# A nanobody against triphosphoribosyl-dephospho-CoA synthase

Our target is triphosphoribosyl-dephospho-CoA synthase from Pseudomonadota: PCHKNNNHRRAALRHARRGIGGKSMSALHSLRTTEGVNTHRGAIWALGLLVAAAALEPRRTQAGEVAARAGRIALLDDPAAAIGDSHGERVRRRYGVGGAREEARLGFPRAVRHGLPQLWRSREGGAGEQNARLDALLAIMSILDDTCVLHRAGRVGLAAMQDGARAVLAAGGSASLAGRRRLCELDRRLLALNASPGGAADLLAACLFLDRLPAVSGGWAGSL

Here is our starting nanobody, numbered sequentially along the chain: QVQLVESGGGLVQAGDSLRLSCAASGRNVNFLAAGWFRQALGKEREFVAVIDTYDGKTYYTDSVKGRFTISRDNAKNTVYLQMNSLKPEDTAVYYCARRFDDYEDTLRRPDGYEYWGQGTQVTVSS

Here is the predicted structure of the unmutated complex.
Amino acid sequence: PCHKNNNHRRAALRHARRGIGGKSMSALHSLRTTEGVNTHRGAIWALGLLVAAAALEPRRTQAGEVAARAGRIALLDDPAAAIGDSHGERVRRRYGVGGAREEARLGFPRAVRHGLPQLWRSREGGAGEQNARLDALLAIMSILDDTCVLHRAGRVGLAAMQDGARAVLAAGGSASLAGRRRLCELDRRLLALNASPGGAADLLAACLFLDRLPAVSGGWAGSL
Amino acid sequence: QVQLVESGGGLVQAGDSLRLSCAASGRNVNFLAAGWFRQALGKEREFVAVIDTYDGKTYYTDSVKGRFTISRDNAKNTVYLQMNSLKPEDTAVYYCARRFDDYEDTLRRPDGYEYWGQGTQVTVSS
């Protein structure tokens, strides 16, 4: 959230009371507080693949291995699965992007190779869990052709989001002063575009699942 | 914190083999790449081998291709370097290292690695 506005009250917005200082309402804050559950259909589909993959070999919980198994499951099925709505399919055709199905079939590379390392790096650097999750979301945002954003704001809006996310991370991430300034700029831009990075949020949910999996499964400690 | 401990170094003759091990312990042993670097007396630390745990690909510096093999055992949380046909030029302190990401452009660079072992001496006599 933008700290410059901590003392201002946004009129009666339900989400404002959950922000820093209880007042901030931003697209990025909302995604952080909900941890990806706002993206109902895409997140459920992606998590279902990952859960199935984890269940197939419960002792092998390394993120890359689980994600690759999930990709093989995604390849076995599904010409007409209802993971996309008509808007998502139109966006994929119009812009020539693969979307959630392609991401899963490839083994979730944006989640595993971009989101997870940033989550871990930010934690190690002392950012705190909320900022580490936001940094992971930003890492995914920086490289994902997010169909939700393409639907709302086209290629220009997508590029603005990707560039803004990169700028936050290059400035030191969401826990740093310079990074926080860039985050506020990005947040304002997303609100002005009426865009939310729903695809990135779905993949953040995948990251959080993969990150927690070794602890809850009782598998080999530290393999992830 | 992750702790990396190397073992398997020593003094050998040219042509001999050694197997280095790097065991990891600690709460956060997350990584997408693990590797071996070496530092000869008076020289900078140089890349030897890396394994990408996302896709299993391995990379080697040219002078060790065909002689050295990097591998891992996830059950033991251990990475190995099998060194065959050792030469006096392989004499160095060998360090294992791990990193969170597997960005290809930086896998061979020491400054991309977050965790390092203390090193194990390998000496190959003529």

Every structure and outcome here is a computational prediction, and none comes from an assay.

## The CDR1 and CDR3 loops

We begin with V29Q/Y103W, which may make the binder more potent than the starting design. In CDR1, V29 has no lasting contact with the target, whereas Q29 hydrogen-bonds to target T61 and the backbone of Q62. A longer side chain ending in an amide can satisfy polar groups in that loop, which valine cannot. Next door, binder N30 gains a hydrogen bond to target W120. In CDR3, W103 only grazes target R113 and H114, as the tyrosine does. The contacts point toward glutamine, but we cannot separate the two mutations, and both go forward.

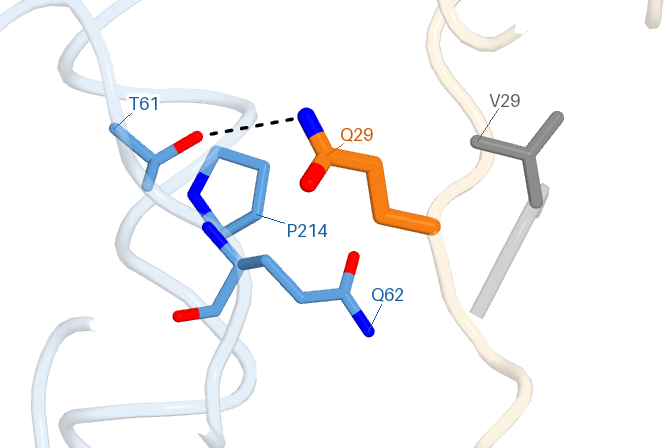
V29Q near target T61, Q62 and P214, with the old binder laid onto the new pose, the old side chain gray, the new one orange and target residues blue. Dashes in these pictures mark polar contacts in a single prediction; the discussion ignores those that don't recur across predictions.

Next, F100A/D101E: we flag it as probably far looser than the best design so far. Binder F100 lies against P117, W120, R121 and E124 on a target helix, while binder D101 touches P117 and forms a salt bridge with R121. The mutant cannot be placed reliably, so we have no new contacts to read. Presumably alanine gives up the ring's broad packing surface, and glutamate may hold its charge too far out.

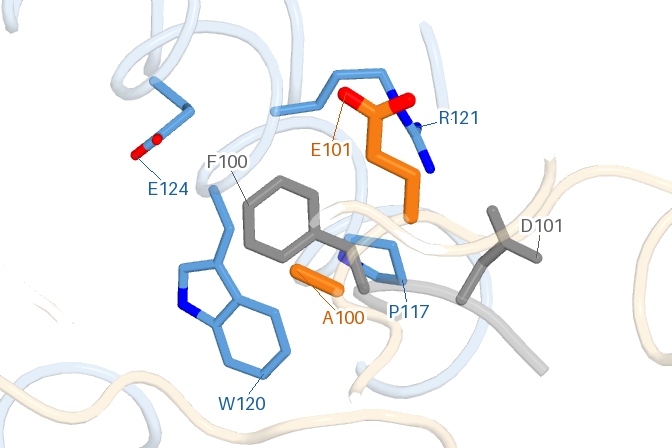
F100A/D101E laid onto the earlier design's pose, with target P117, W120, R121 and E124.

For F31L/D102R, the outcome is a binder likely much looser than the best design so far. Beforehand, binder F31 merely brushes target Q62 and W120, and binder D102 forms a salt bridge with target R113. Afterward, no dependable arrangement emerges. Arginine would bring one positive charge up to another, a plausible cause, though the leucine may contribute.

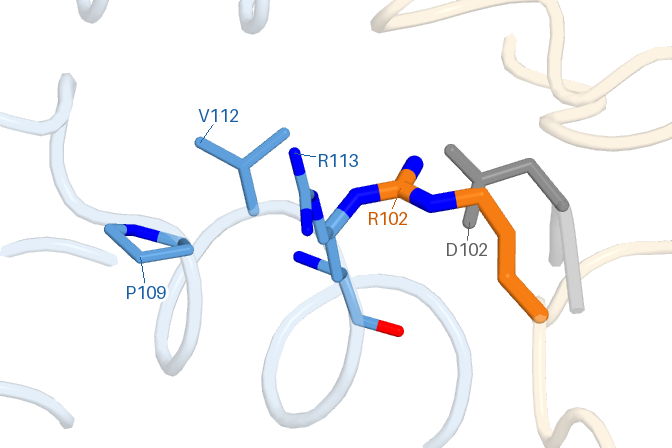
D102R beside target P109, V112 and R113.

Now take the same positions with F31Y/D102N. In this mutant, predicted recognition is better than in the best design so far. Binder Y31 hydrogen-bonds through its backbone to target Q62, and N102 replaces the salt bridge to target R113 with a hydrogen bond. So a neutral, polar partner appears sufficient for that arginine. Elsewhere, binder W103 settles against target R113 and H114, and framework R72 gains a salt bridge to target E65, although binder N30 loses its hydrogen bond to target W120. The benefit may come from this wider adjustment. We keep both mutations.

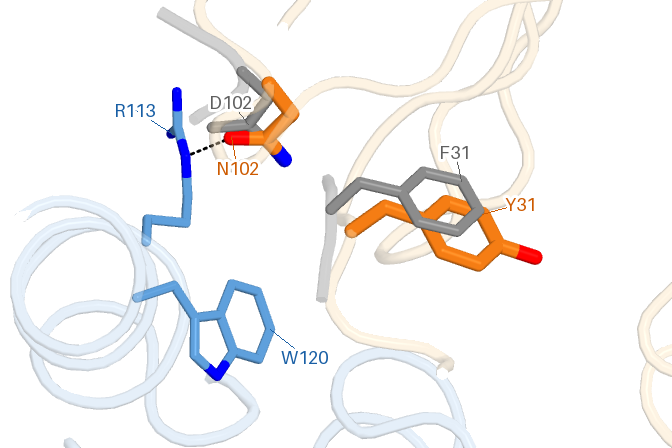
F31Y/D102N with target R113 and W120.

## Around the target's P117 and W120

R27L/F100Y may render the binder less potent than the best design so far. Binder position 27 only skims the region around target P214 with either side chain. Y100 still rests on target P117, W120 and R121, but loses E124, and binder Y115 loses its hydrogen bond and packing with that same glutamate. Perhaps the added hydroxyl disturbs this corner, though we have not isolated it from R27L.

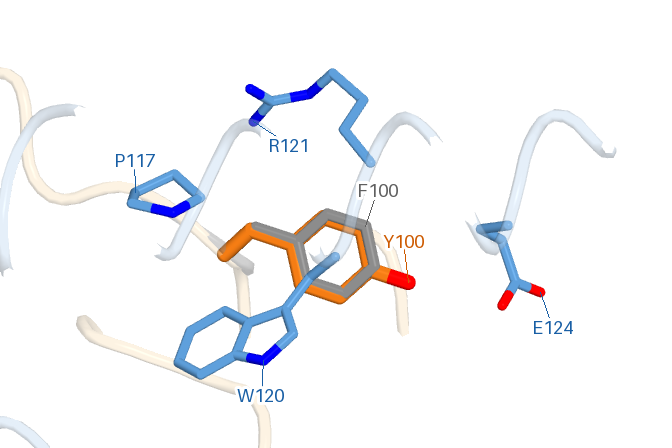
F100Y with target P117, W120, R121 and E124.

We flag L32R/T53I as probably far looser than the best design so far. Binder L32 sits against target V112 and P117, both nonpolar, and T53 in CDR2 hydrogen-bonds to target Q62. With no trustworthy structure for the mutant, we can only infer the trouble: arginine brings charge to a greasy patch, and isoleucine lacks threonine's hydrogen-bonding hydroxyl.

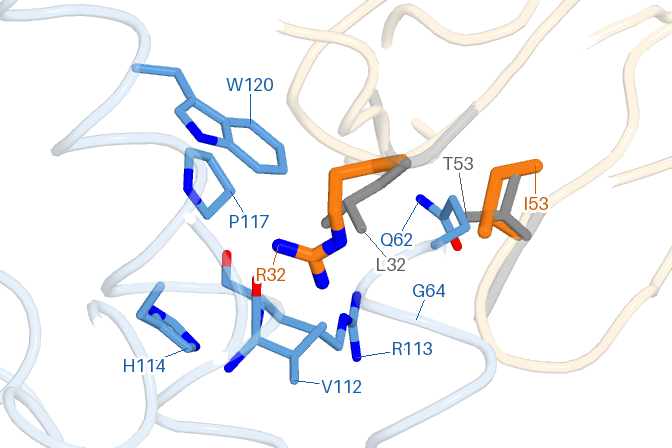
L32R/T53I laid onto the earlier design's pose, with target Q62, G64, V112, R113, P117 and W120.

Here is a single mutation, N30R, and its outcome is a binder likely tighter than the best design so far. Arginine keeps the asparagine's packing against target W120 and adds a salt bridge to target D211. Its long stem and charged tip seem suited to doing both jobs. It also approaches the target's positive R123, and binder Q29 loses its hydrogen bond to the backbone of target Q62, but the gain apparently outweighs these costs. N30R goes forward.

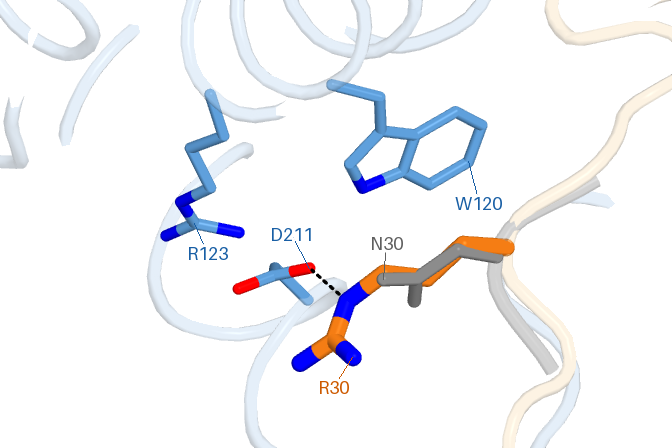
N30R among target W120, R123 and D211.

In the R27Y/D101V mutant, modelled recognition is much poorer than in the best design so far. Binder R27 has only glancing contact with target P214, A215 and G218, whereas D101 supplies the salt bridge to target R121. Valine cannot replace that charge pairing. This is a reasonable explanation, but the mutant's placement is uncertain and the tyrosine could matter too.

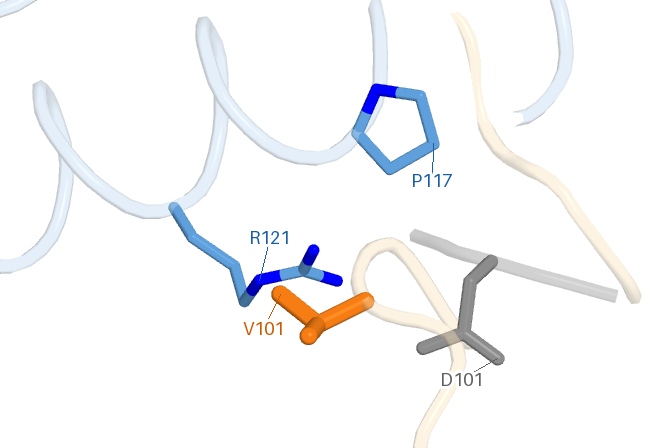
D101V laid onto the earlier design's pose, beside target P117 and R121.

L32N/T53L may leave the binder less potent than the best design so far. N32 trades leucine's packing on target V112 and P117 for a hydrogen bond to the V112 backbone and contact with target W120. L53 loses the hydrogen bond to target Q62. Binder R27 and Q29 pick up contacts, but R72 loses its salt bridge to target E65, and W103 slips off target R113. The new interactions seem not to repay what is lost.

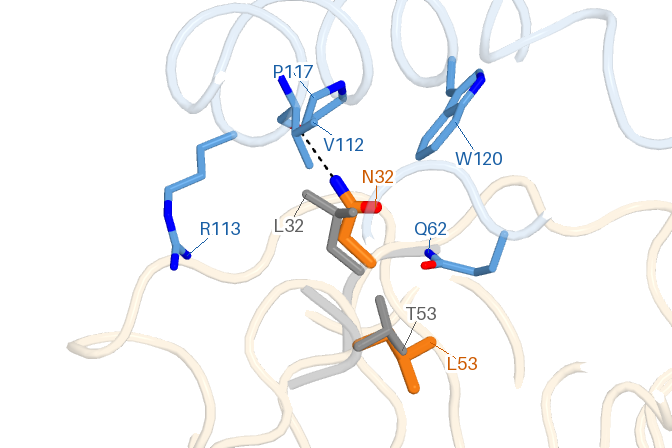
L32N/T53L with target Q62, V112, R113, P117 and W120.

Now F100K on its own, which we flag as probably far looser than the best design so far. Lysine still lies along target W120, R121 and E124, and even forms a salt bridge with E124. But contact with target P117 disappears, as does the packing of binder Q29 on target Q62 and binder W103 on target R113. Notice that a new salt bridge guarantees nothing: this helix appears to prefer a flat, nonpolar ring.

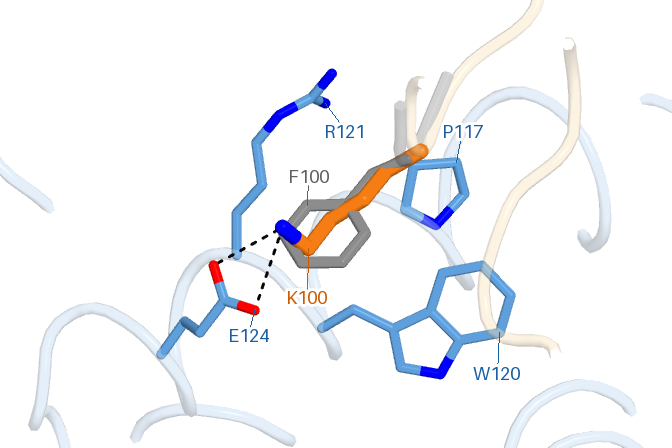
F100K against target P117, W120, R121 and E124.

For L32M/Y115H, the outcome is a binder likely on par with the best design so far. Methionine, flexible and nonpolar, keeps target V112 and exchanges P117 for G64, L116 and W120. Histidine preserves the tyrosine's hydrogen bond and packing with target E124. Binder Y54 gains contact with target A68, while R72 parts from target E65 and W103 from target R113. The changes may simply balance, and we carry neither mutation forward.

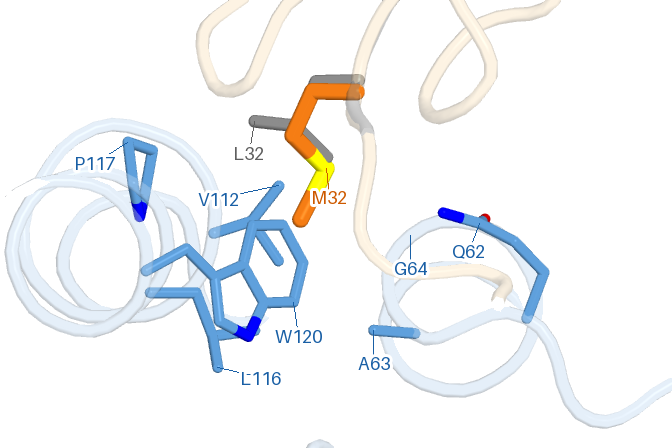
L32M among target G64, V112, L116, P117 and W120.

In the R27Q/F100R mutant, computed recognition is far poorer than in the best design so far. The mutations replace the binder's lightly engaged R27 and the ring that covers target P117, W120, R121 and E124. No convincing complex results. As with lysine, a flexible, positive side chain at 100 probably substitutes badly for phenylalanine, particularly beside target R121.

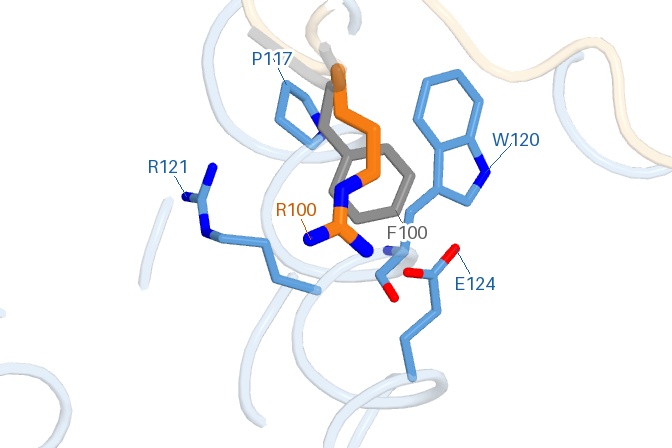
F100R with target P117, W120, R121 and E124.

## Along CDR1

G26E/R30E may make the binder much less potent than the best design so far. Binder G26 has no regular target partner, but R30 pairs with target D211. Reversing that charge would turn attraction into repulsion. This fits what we see with N30R, though it remains an inference, since the mutant has no reliable pose and also loses a glycine.

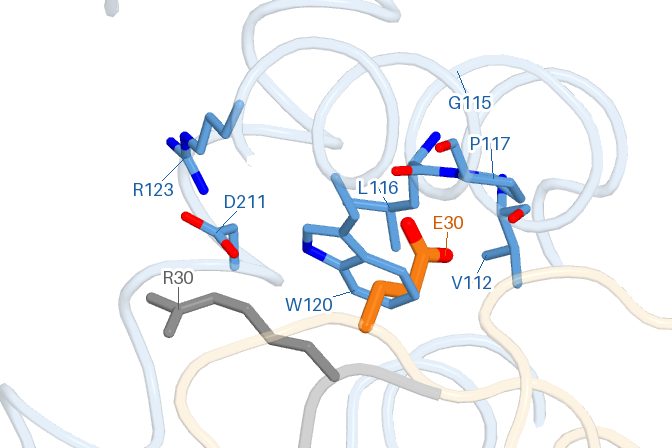
R30E laid onto the earlier design's pose, with target P117, W120, R123 and D211.

We flag G26T/Y31R as probably much looser than the best design so far. Binder Y31 hydrogen-bonds to target Q62 through its backbone, which arginine could in principle also do, and G26 has no steady contact to lose. The mutant's position is unresolved, and the contacts do not explain the result. The loop may need glycine's backbone freedom, or an aromatic ring at 31.

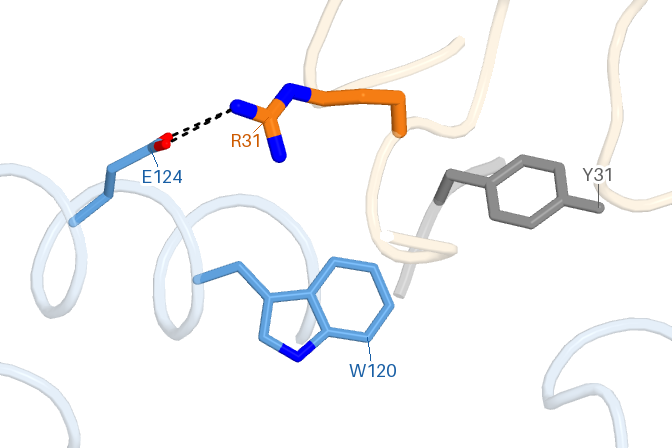
Y31R near target W120 and E124.

For R27H/L32W, the outcome is a binder likely far looser than the best design so far. Binder R27 is peripheral, while L32 fits against target V112 and P117. We get no credible placement for the mutant. Tryptophan is hydrophobic, but its rigid double ring may be too bulky here, and we cannot exclude an effect of the histidine.

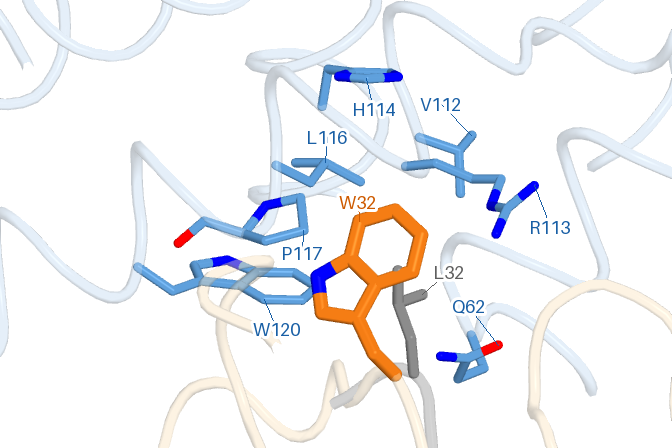
L32W laid onto the earlier design's pose, with target Q62, V112, L116, P117 and W120.

## The interface as a whole

Our best design overall is V29Q/N30R/F31Y/D102N/Y103W, predicted to bind far better than the start, with a confidently modelled interface.

Here is its sequence: QVQLVESGGGLVQAGDSLRLSCAASGRNQRYLAAGWFRQALGKEREFVAVIDTYDGKTYYTDSVKGRFTISRDNAKNTVYLQMNSLKPEDTAVYYCARRFDNWEDTLRRPDGYEYWGQGTQVTVSS

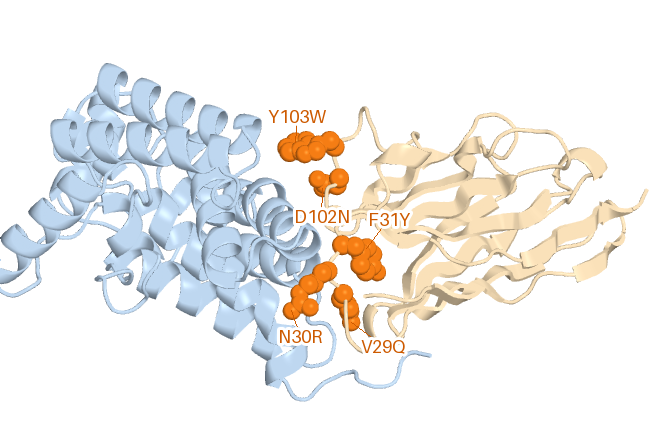
The whole final complex, with the target pale blue, the binder pale orange and the side chains that differ from the start as orange spheres.

So what does this target want? In CDR3, the predictions favor phenylalanine at 100, spread across target P117, W120, R121 and E124, and aspartate at 101, paired with R121. They favor asparagine at 102 facing target R113, alongside tryptophan at 103 against R113 and H114. At binder position 115, tyrosine or histidine can offer target E124 a hydrogen-bonding ring.

In CDR1, they favor glutamine at 29 and tyrosine at 31 by target Q62, arginine at 30 reaching over target W120 to D211, and a medium-sized nonpolar residue at 32 against target V112. The best model also retains binder T53 bonded to target Q62, binder Y54 against target V112 and R113 and bonded to the L106 and G107 backbone, and framework R72 and N74 on target E65.

The predictions argue against replacing the binder's F100, D101, T53 or G26, and against negative charge at 30, positive charge at 31 or 102, and polar or bulky residues at 32. Only N30R and F100K are tested alone, so those are our firmest lessons. The rest come from paired mutations and modelled contacts.